Side chains at a nanobody interface with a bacterial DUF6972 protein

The surface covered by this nanobody, on a bacterial DUF6972 domain-containing protein, comprised an N-terminal loop, a hydrophobic patch on the strands, and neighbouring acidic residues. All structures and binding outcomes described here were predicted by computation, not measured.

Target sequence: MSGISRQITLDYRHVAKHLQDTPQMQRLLNRGIAAHVFKDEATMNRVAQAIIENGEFTGIIREYERYGMFFDEPVGYRISPDGSRIPLYYGEIKVNAHDQYHVIPRTRPSEE

Starting nanobody sequence: DVQLQASGGGSVQAGGSLRLSCVASQNISSFYFMGWYRQVPGSQRERVALIWDDKTLYAGSVEGRFTISRDNAKNSIYLQMNNLKPEDSAVYYCRATSRDSYWGQGTQVTVSS

The predicted pose of the binder on its target:
Amino acid sequence: MSGISRQITLDYRHVAKHLQDTPQMQRLLNRGIAAHVFKDEATMNRVAQAIIENGEFTGIIREYERYGMFFDEPVGYRISPDGSRIPLYYGEIKVNAHDQYHVIPRTRPSEE
Amino acid sequence: DVQLQASGGGSVQAGGSLRLSCVASQNISSFYFMGWYRQVPGSQRERVALIWDDKTLYAGSVEGRFTISRDNAKNSIYLQMNNLKPEDSAVYYCRATSRDSYWGQGTQVTVSS
């Protein structure tokens, strides 16, 4: 089974912290927390749409439905507080109890 | 088209128990997850309990009192509701989700003081 055909709406509250060079990203780094960010907003939108069409349901974790897929090229980076970065090839959509979603680049599907 | 038939609602006194049932028209292993939601007139429908694979999730207000379960052979899920309180009074809906979401007709639960 794959994809999401029911109507879901973007939760804009989570967009900025998953984009490079935003104040939200910098606040995570200042707190010693690695940031998971897309290359740009266009990539975020393409990844979200690909998952909506073909993503695999991987479970429900911390009250969010999780859907995701691997990509052939990096969609984003994990940026550490020291400025180092690694490429991320997995996109994940999280859907809350109100059918609002956001998308995060990751190394692999979320686990407990 | 998926059909869900919910049953088991009724009236009970506070402290009592009820068991809801929901029968699906197809193999329930084909859904991403199933669950129970409830709605009080004038409010949004709220999530009560979910089940997928061998895992469950409960709303905080019902944890420890309600138990969701699944019987694949009968294409059914259940909600065992114990120690019922007046605030549990609502119409309860069964939901099954795959690419689309499907809802059963509601079953009324009324808990009196």

Numbering runs sequentially along each chain, without an antibody scheme. At the start, the binder's Tyr32 and Phe33 in CDR1, with Leu50 and Trp52 in CDR2, covered the patch formed by target Phe57, Ile60 and Tyr67. Framework Arg47 paired with target Glu63, while in CDR3 Arg95 paired with target Asp99 and Arg99 lay along the target's N-terminal loop.

In round 1, the binder mutations Ser30 to Gly, Phe31 to Trp and Arg99 to Glu were worth a look because they greatly impaired predicted binding. The two CDR1 residues had made no steady contact, but Arg99 had hydrogen-bonded to target Ser2, Ser5, Arg6 and Glu53. The variant could not be placed reliably. Reversing the charge of so connected a residue was a plausible cause, though it was not tested alone.

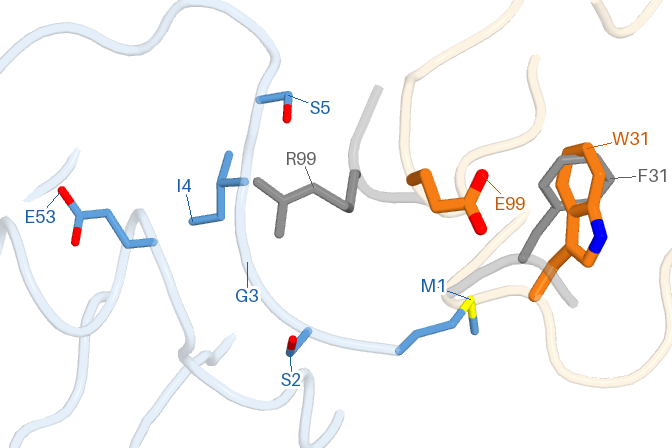
Arg99 to Glu and Phe31 to Trp laid onto the earlier pose, with old side chains gray, new ones orange, and target Met1 through Ser5 and Glu53 blue. These views use one predicted model apiece and draw its polar contacts as dashes; the description keeps to bonds found in a majority of the models.

Round 2 evaluated Ser30 to Asn, and the predicted effect was inconsequential. Neither side chain engaged the target steadily from this CDR1 position. Binder Arg99 picked up a contact with target Met1, but the starting design stayed in place.

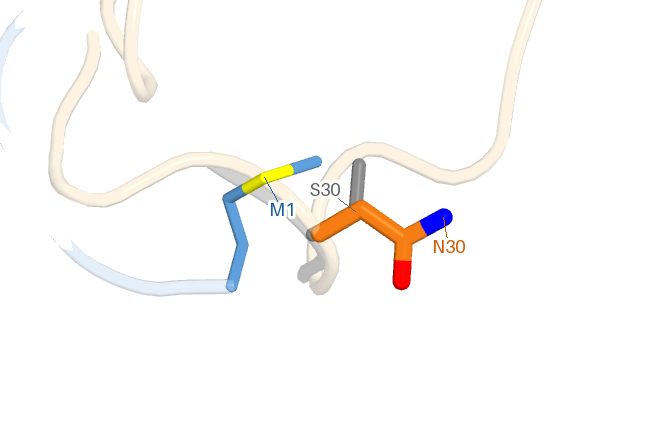
Ser30 to Asn, shown with target Met1.

Had round 3's Phe31 to Trp, Tyr32 to Phe and Phe33 to Pro gone ahead, the best design so far would have been much the better predicted binder. Tyr32 had hydrogen-bonded to the backbone of target Ser2 and Gly3, and Phe33 had rested against target Phe57, Ile60 and Glu65. No dependable complex emerged. Phenylalanine lacks tyrosine's hydroxyl, and proline replaces an aromatic face while constraining the loop, so either could have contributed.

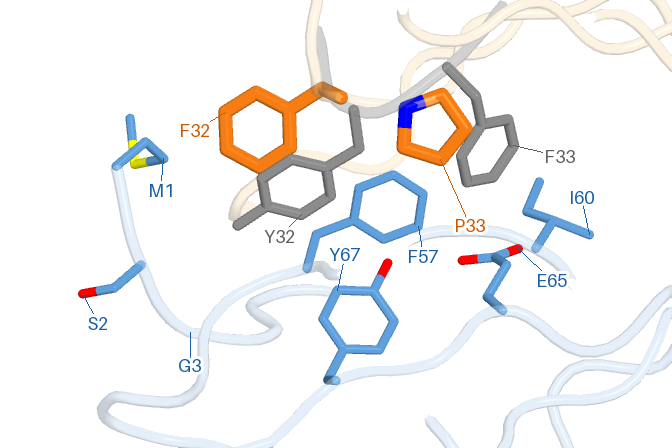
Tyr32 to Phe and Phe33 to Pro, with target Ser2, Gly3, Phe57, Ile60, Glu65 and Tyr67.

Judged against the best design so far, Arg95 to Tyr in round 4 conferred sharply diminished predicted binding. The arginine had formed a salt bridge with target Asp99, despite lying near the like charge of target Arg6. With tyrosine, the binder's placement became uncertain. A broad, rigid ring may have fitted poorly beside these charged residues.

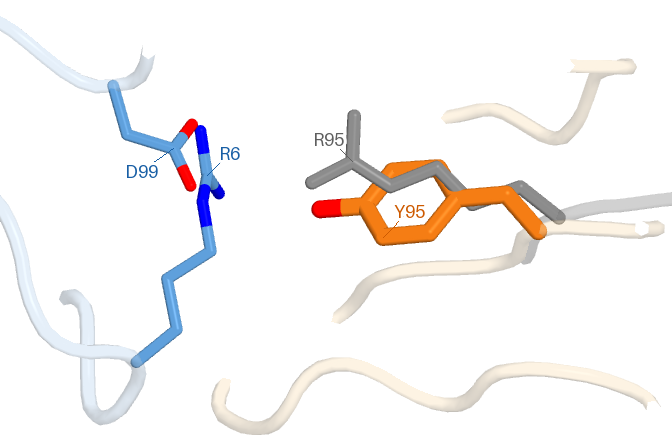
Arg95 to Tyr, with target Arg6 and Asp99.

Round 5 assessed Tyr32 to Val, and the variant was predicted to underperform the best design so far by a wide margin. Tyrosine had leaned on target Phe57 and Tyr67 while bonding to the N-terminal backbone. Valine gave no convincing binding mode, probably because its short, nonpolar side chain could not bridge those two surfaces.

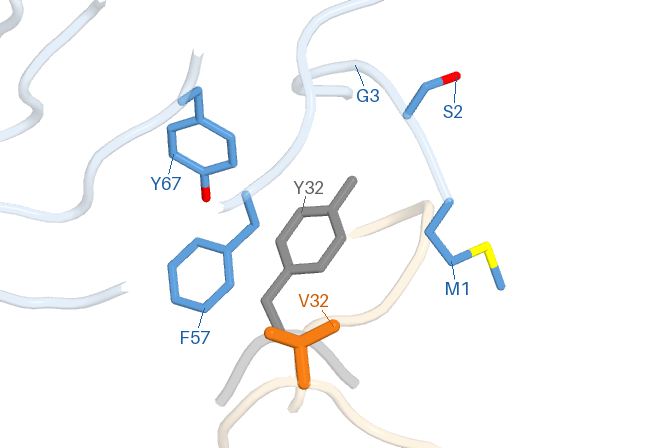
Tyr32 to Val, with target Ser2, Gly3, Phe57 and Tyr67.

In round 6, Ser29 to Asp, Tyr32 to Phe and Trp52 to Tyr merited attention because they severely weakened modelled binding. Ser29 had no regular partner, whereas Tyr32 had bonded to the target backbone and Trp52 had covered target Phe57 and Ile60. The new contacts could not be established. The missing hydroxyl, the smaller ring and the added charge all remained possible explanations.

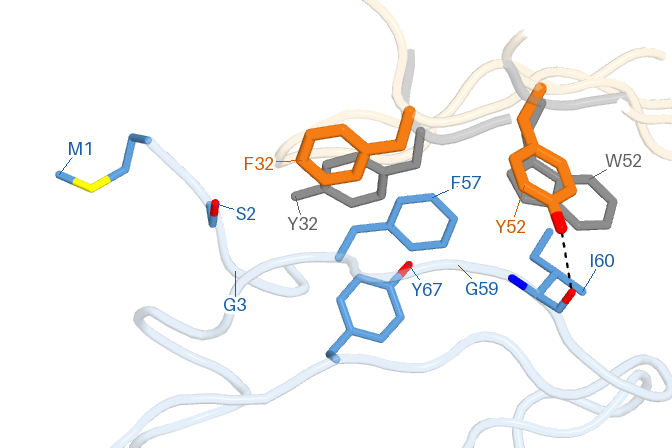
Tyr32 to Phe and Trp52 to Tyr, with target Ser2, Gly3, Phe57, Ile60 and Tyr67.

Round 7 tested Phe33 to Lys, Asp100 to Thr and Ser101 to Leu, and the computed verdict was strongly detrimental. The two CDR3 residues had only grazed the target's N-terminal loop, while Phe33 had sat on the hydrophobic patch. The variant had no trustworthy pose. Burying a charge against target Phe57 and Ile60 was possibly costly, but the CDR3 mutations may also have mattered.

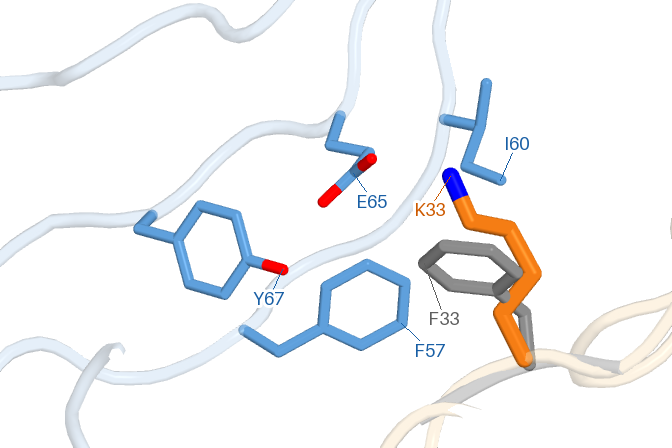
Phe33 to Lys laid onto the earlier pose, with target Phe57, Ile60, Glu65 and Tyr67.

Round 8's Ser29 to Leu, if adopted, stood to leave the binder far behind the best design so far in predicted binding. This CDR1 serine had no lasting contact with the target, yet the leucine variant could not be positioned with confidence. The contacts did not explain the loss.

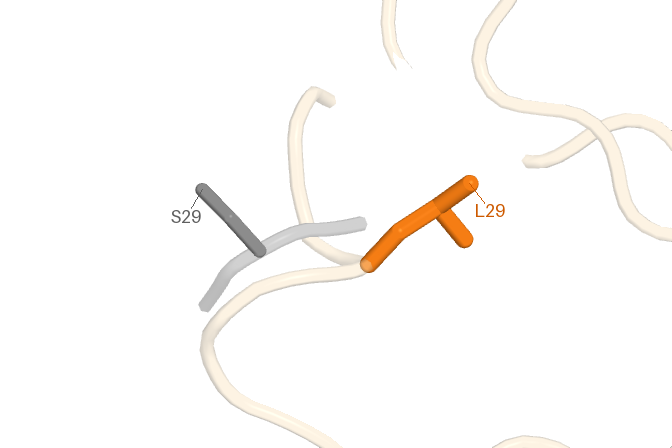
Ser29 to Leu laid onto the earlier pose, with no target residue near enough to draw.

Compared with the best design so far, Arg95 to Glu in round 9 conferred improved predicted binding. The salt bridge to target Asp99 disappeared, as did the like-charge encounter with target Arg6, and glutamate made no steady contact itself. Binder Arg47 also switched its salt bridge from target Glu63 to Glu65. Relief of repulsion may have outweighed the lost pairing. Glu95 was carried forward.

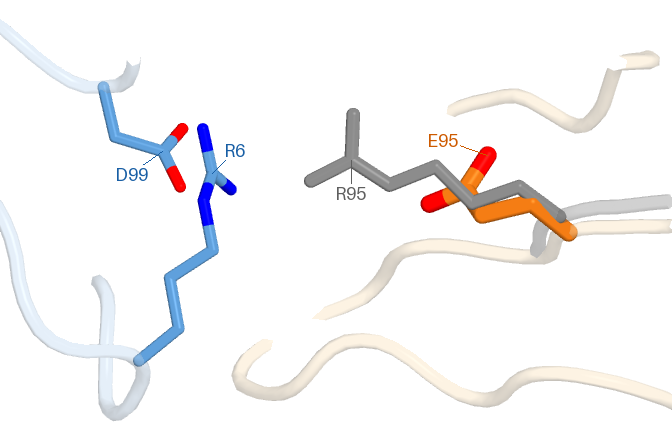
Arg95 to Glu, with target Arg6 and Asp99.

Round 10 assessed Phe33 to Tyr, and predicted binding fell far below that of the best design so far. The ring still met target Phe57, Ile60 and Glu65 and added a hydrogen bond to Glu65, while binder Trp52 reached target Gly59. However, binder Arg47 lost its salt bridge to target Glu65 and its contact with Ala97, and binder Leu57 left target Glu63. The new hydroxyl may have competed with Arg47, gaining one bond at its neighbours' expense.

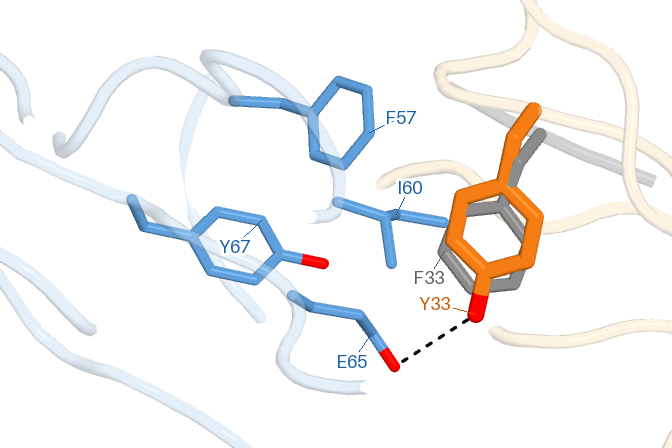
Phe33 to Tyr, with target Phe57, Ile60, Glu65 and Tyr67.

In round 11, Ser30 to Asn, Tyr32 to Arg and Glu95 to Arg were worth a look because they improved predicted binding. Arg32 kept tyrosine's contacts with target Phe57 and Tyr67 and its bond to the Gly3 backbone, adding another to the Met1 backbone. Arginine can lie against aromatic rings while donating several hydrogen bonds, which may have suited this site. Asn30 found no steady partner, Arg95 again paired with target Asp99 near Arg6, and Arg47 paired with target Glu63 again. Binder Trp52 and Arg99 lost their packing against target Phe57 and Gly3, respectively. No single mutation could be credited, and all three were carried forward.

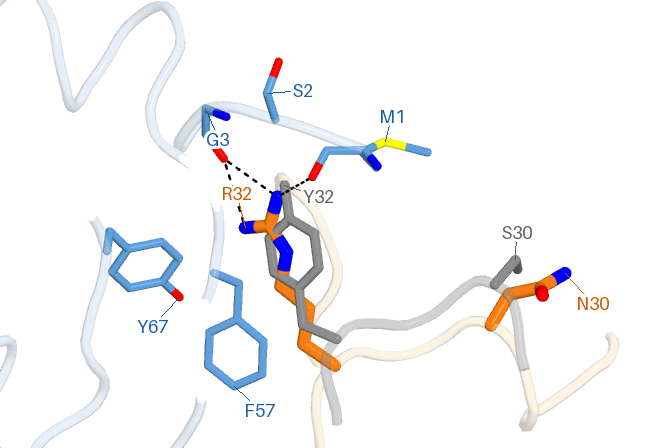
Tyr32 to Arg and Ser30 to Asn, with target Met1, Ser2, Gly3, Phe57 and Tyr67.

Round 12 evaluated Ser101 to Trp, and the predicted effect was highly detrimental. The small CDR3 serine had nestled against target Arg6, whereas tryptophan left the complex poorly defined. There may have been too little room for an indole ring.

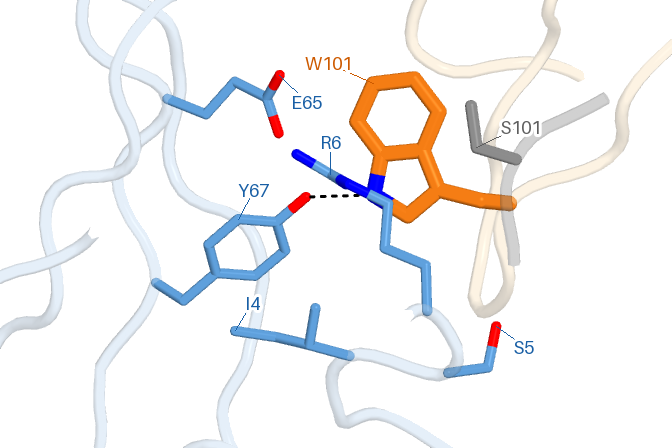
Ser101 to Trp, with target Ile4, Ser5, Arg6, Glu65 and Tyr67.

Round 13's Phe33 to Leu, if adopted, was expected to give a much weaker binder than the best design so far. Phenylalanine had pressed against target Ile60 and Glu65, and leucine yielded no reliable arrangement. Hydrophobicity alone seemed insufficient, suggesting that the flat ring mattered.

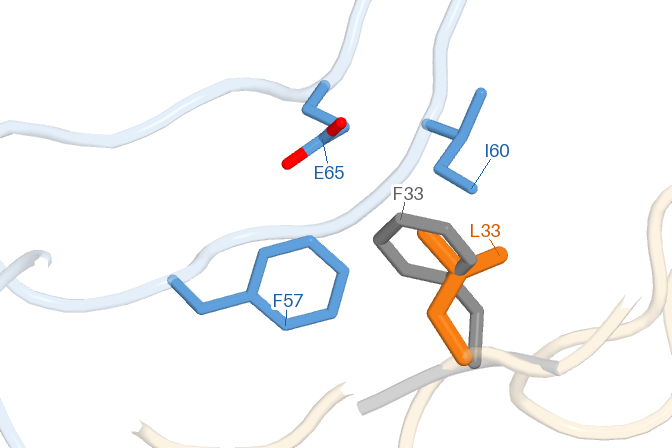
Phe33 to Leu laid onto the earlier pose, with target Phe57, Ile60 and Glu65.

Judged against the best design so far, Ser29 to Leu in round 14 conferred better predicted binding, and it was kept. Neither residue touched the target steadily, so the contacts offered no explanation. The same mutation had fared very badly in round 8, before Asn30 and Arg32 were present, suggesting that its effect depended on the rest of CDR1.

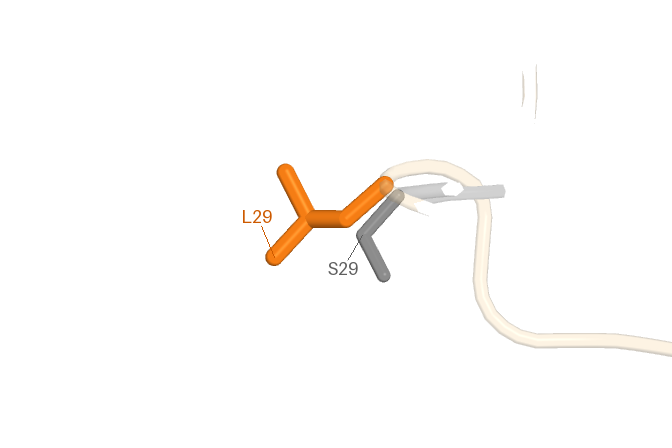
Ser29 to Leu, with no target residue near enough to draw.

Round 15 assessed Arg95 to Phe, and the variant was predicted to underperform the best design so far heavily. The ring lay against target Arg6, the bridge to Asp99 vanished, and the binder shifted. Binder Arg47 and Ser101 gained hydrogen bonds to target Ala97 and Ser5, respectively, but Arg32 lost target Met1 and Tyr67, and Arg47 lost its Glu63 salt bridge. Since glutamate had done well without Asp99, aromatic bulk seemed the likelier problem.

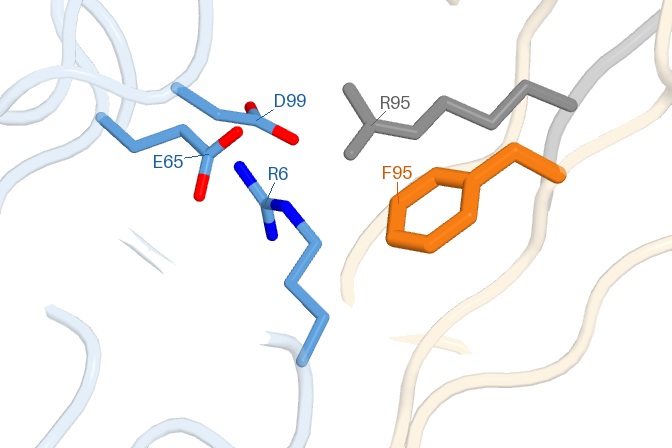
Arg95 to Phe, with target Arg6, Glu65 and Asp99.

In round 16, Ser101 to Leu deserved a look because it greatly impaired modelled binding. Serine only brushed target Arg6 in the best design so far, yet leucine left no credible pose. Together with the tryptophan result, this suggested that the position tolerated large hydrophobic side chains poorly.

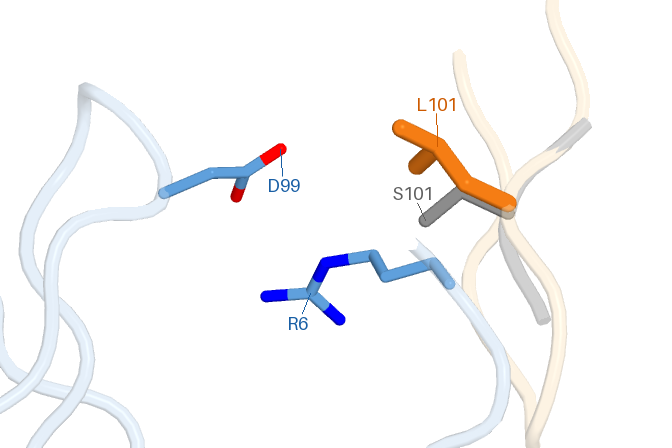
Ser101 to Leu, with target Arg6 and Asp99.

Round 17 tested Trp52 to Tyr, Ser98 to Thr and Asp100 to Asn, and the computed verdict was strongly detrimental. Tyr52 stayed against target Ile60 and added a hydrogen bond to its backbone, and binder Arg99 regained target Gly3. Position 98 remained without a steady partner, while Asn100 only skimmed target Ser5 and Arg6, where aspartate had packed. Losing a negative charge beside Arg6 may have hurt, but the three mutations were not separated.

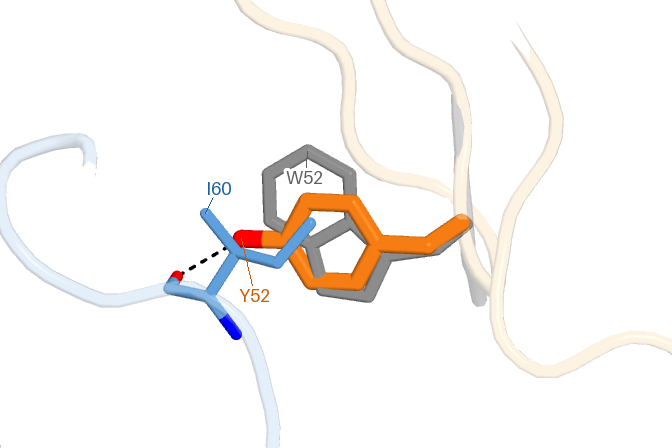
Trp52 to Tyr, with target Ile60.

The best design overall came from round 14 and differed from the start by Ser29 to Leu, Ser30 to Asn and Tyr32 to Arg. It was predicted to bind far better than the starting nanobody, with a confidently modelled interface.

Final sequence: DVQLQASGGGSVQAGGSLRLSCVASQNILNFRFMGWYRQVPGSQRERVALIWDDKTLYAGSVEGRFTISRDNAKNSIYLQMNNLKPEDSAVYYCRATSRDSYWGQGTQVTVSS

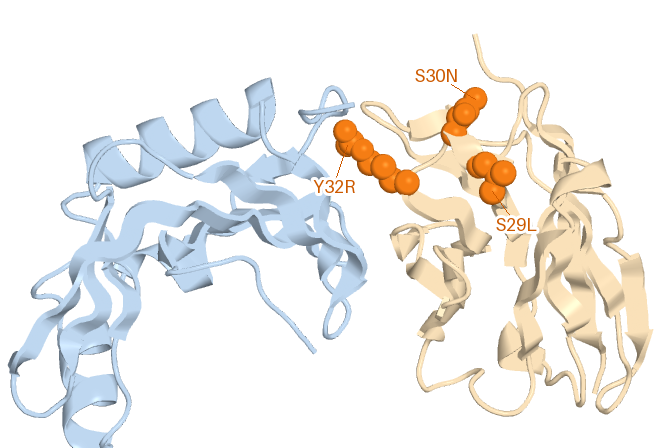
The whole final complex, with the target pale blue, the binder pale orange, and side chains that differ from the start as orange spheres.

For this target, the predictions favored a long side chain at binder position 32 that could both lie on target Phe57 and Tyr67 and donate hydrogen bonds to the N-terminal backbone. Tyrosine and arginine did both, and the best design held arginine. At position 33 they favored phenylalanine over even leucine or tyrosine. Binder Trp52 covered target Ile60, Arg47 and Leu57 held target Glu63, and Arg99 and Asp100 lined the N-terminal loop, although none of these was mutated alone.

Near target Arg6 and Asp99, the predictions favored a flexible, charged residue at binder position 95, where glutamate won the direct comparison and arginine served in the best design, along with a small serine at 101. They argued against aromatic rings at 95, bulky hydrophobic residues at 101 and a short nonpolar residue at 32. Leucine at 29 was favored only once its CDR1 neighbours had changed, so even positions without target contacts had to be judged in context.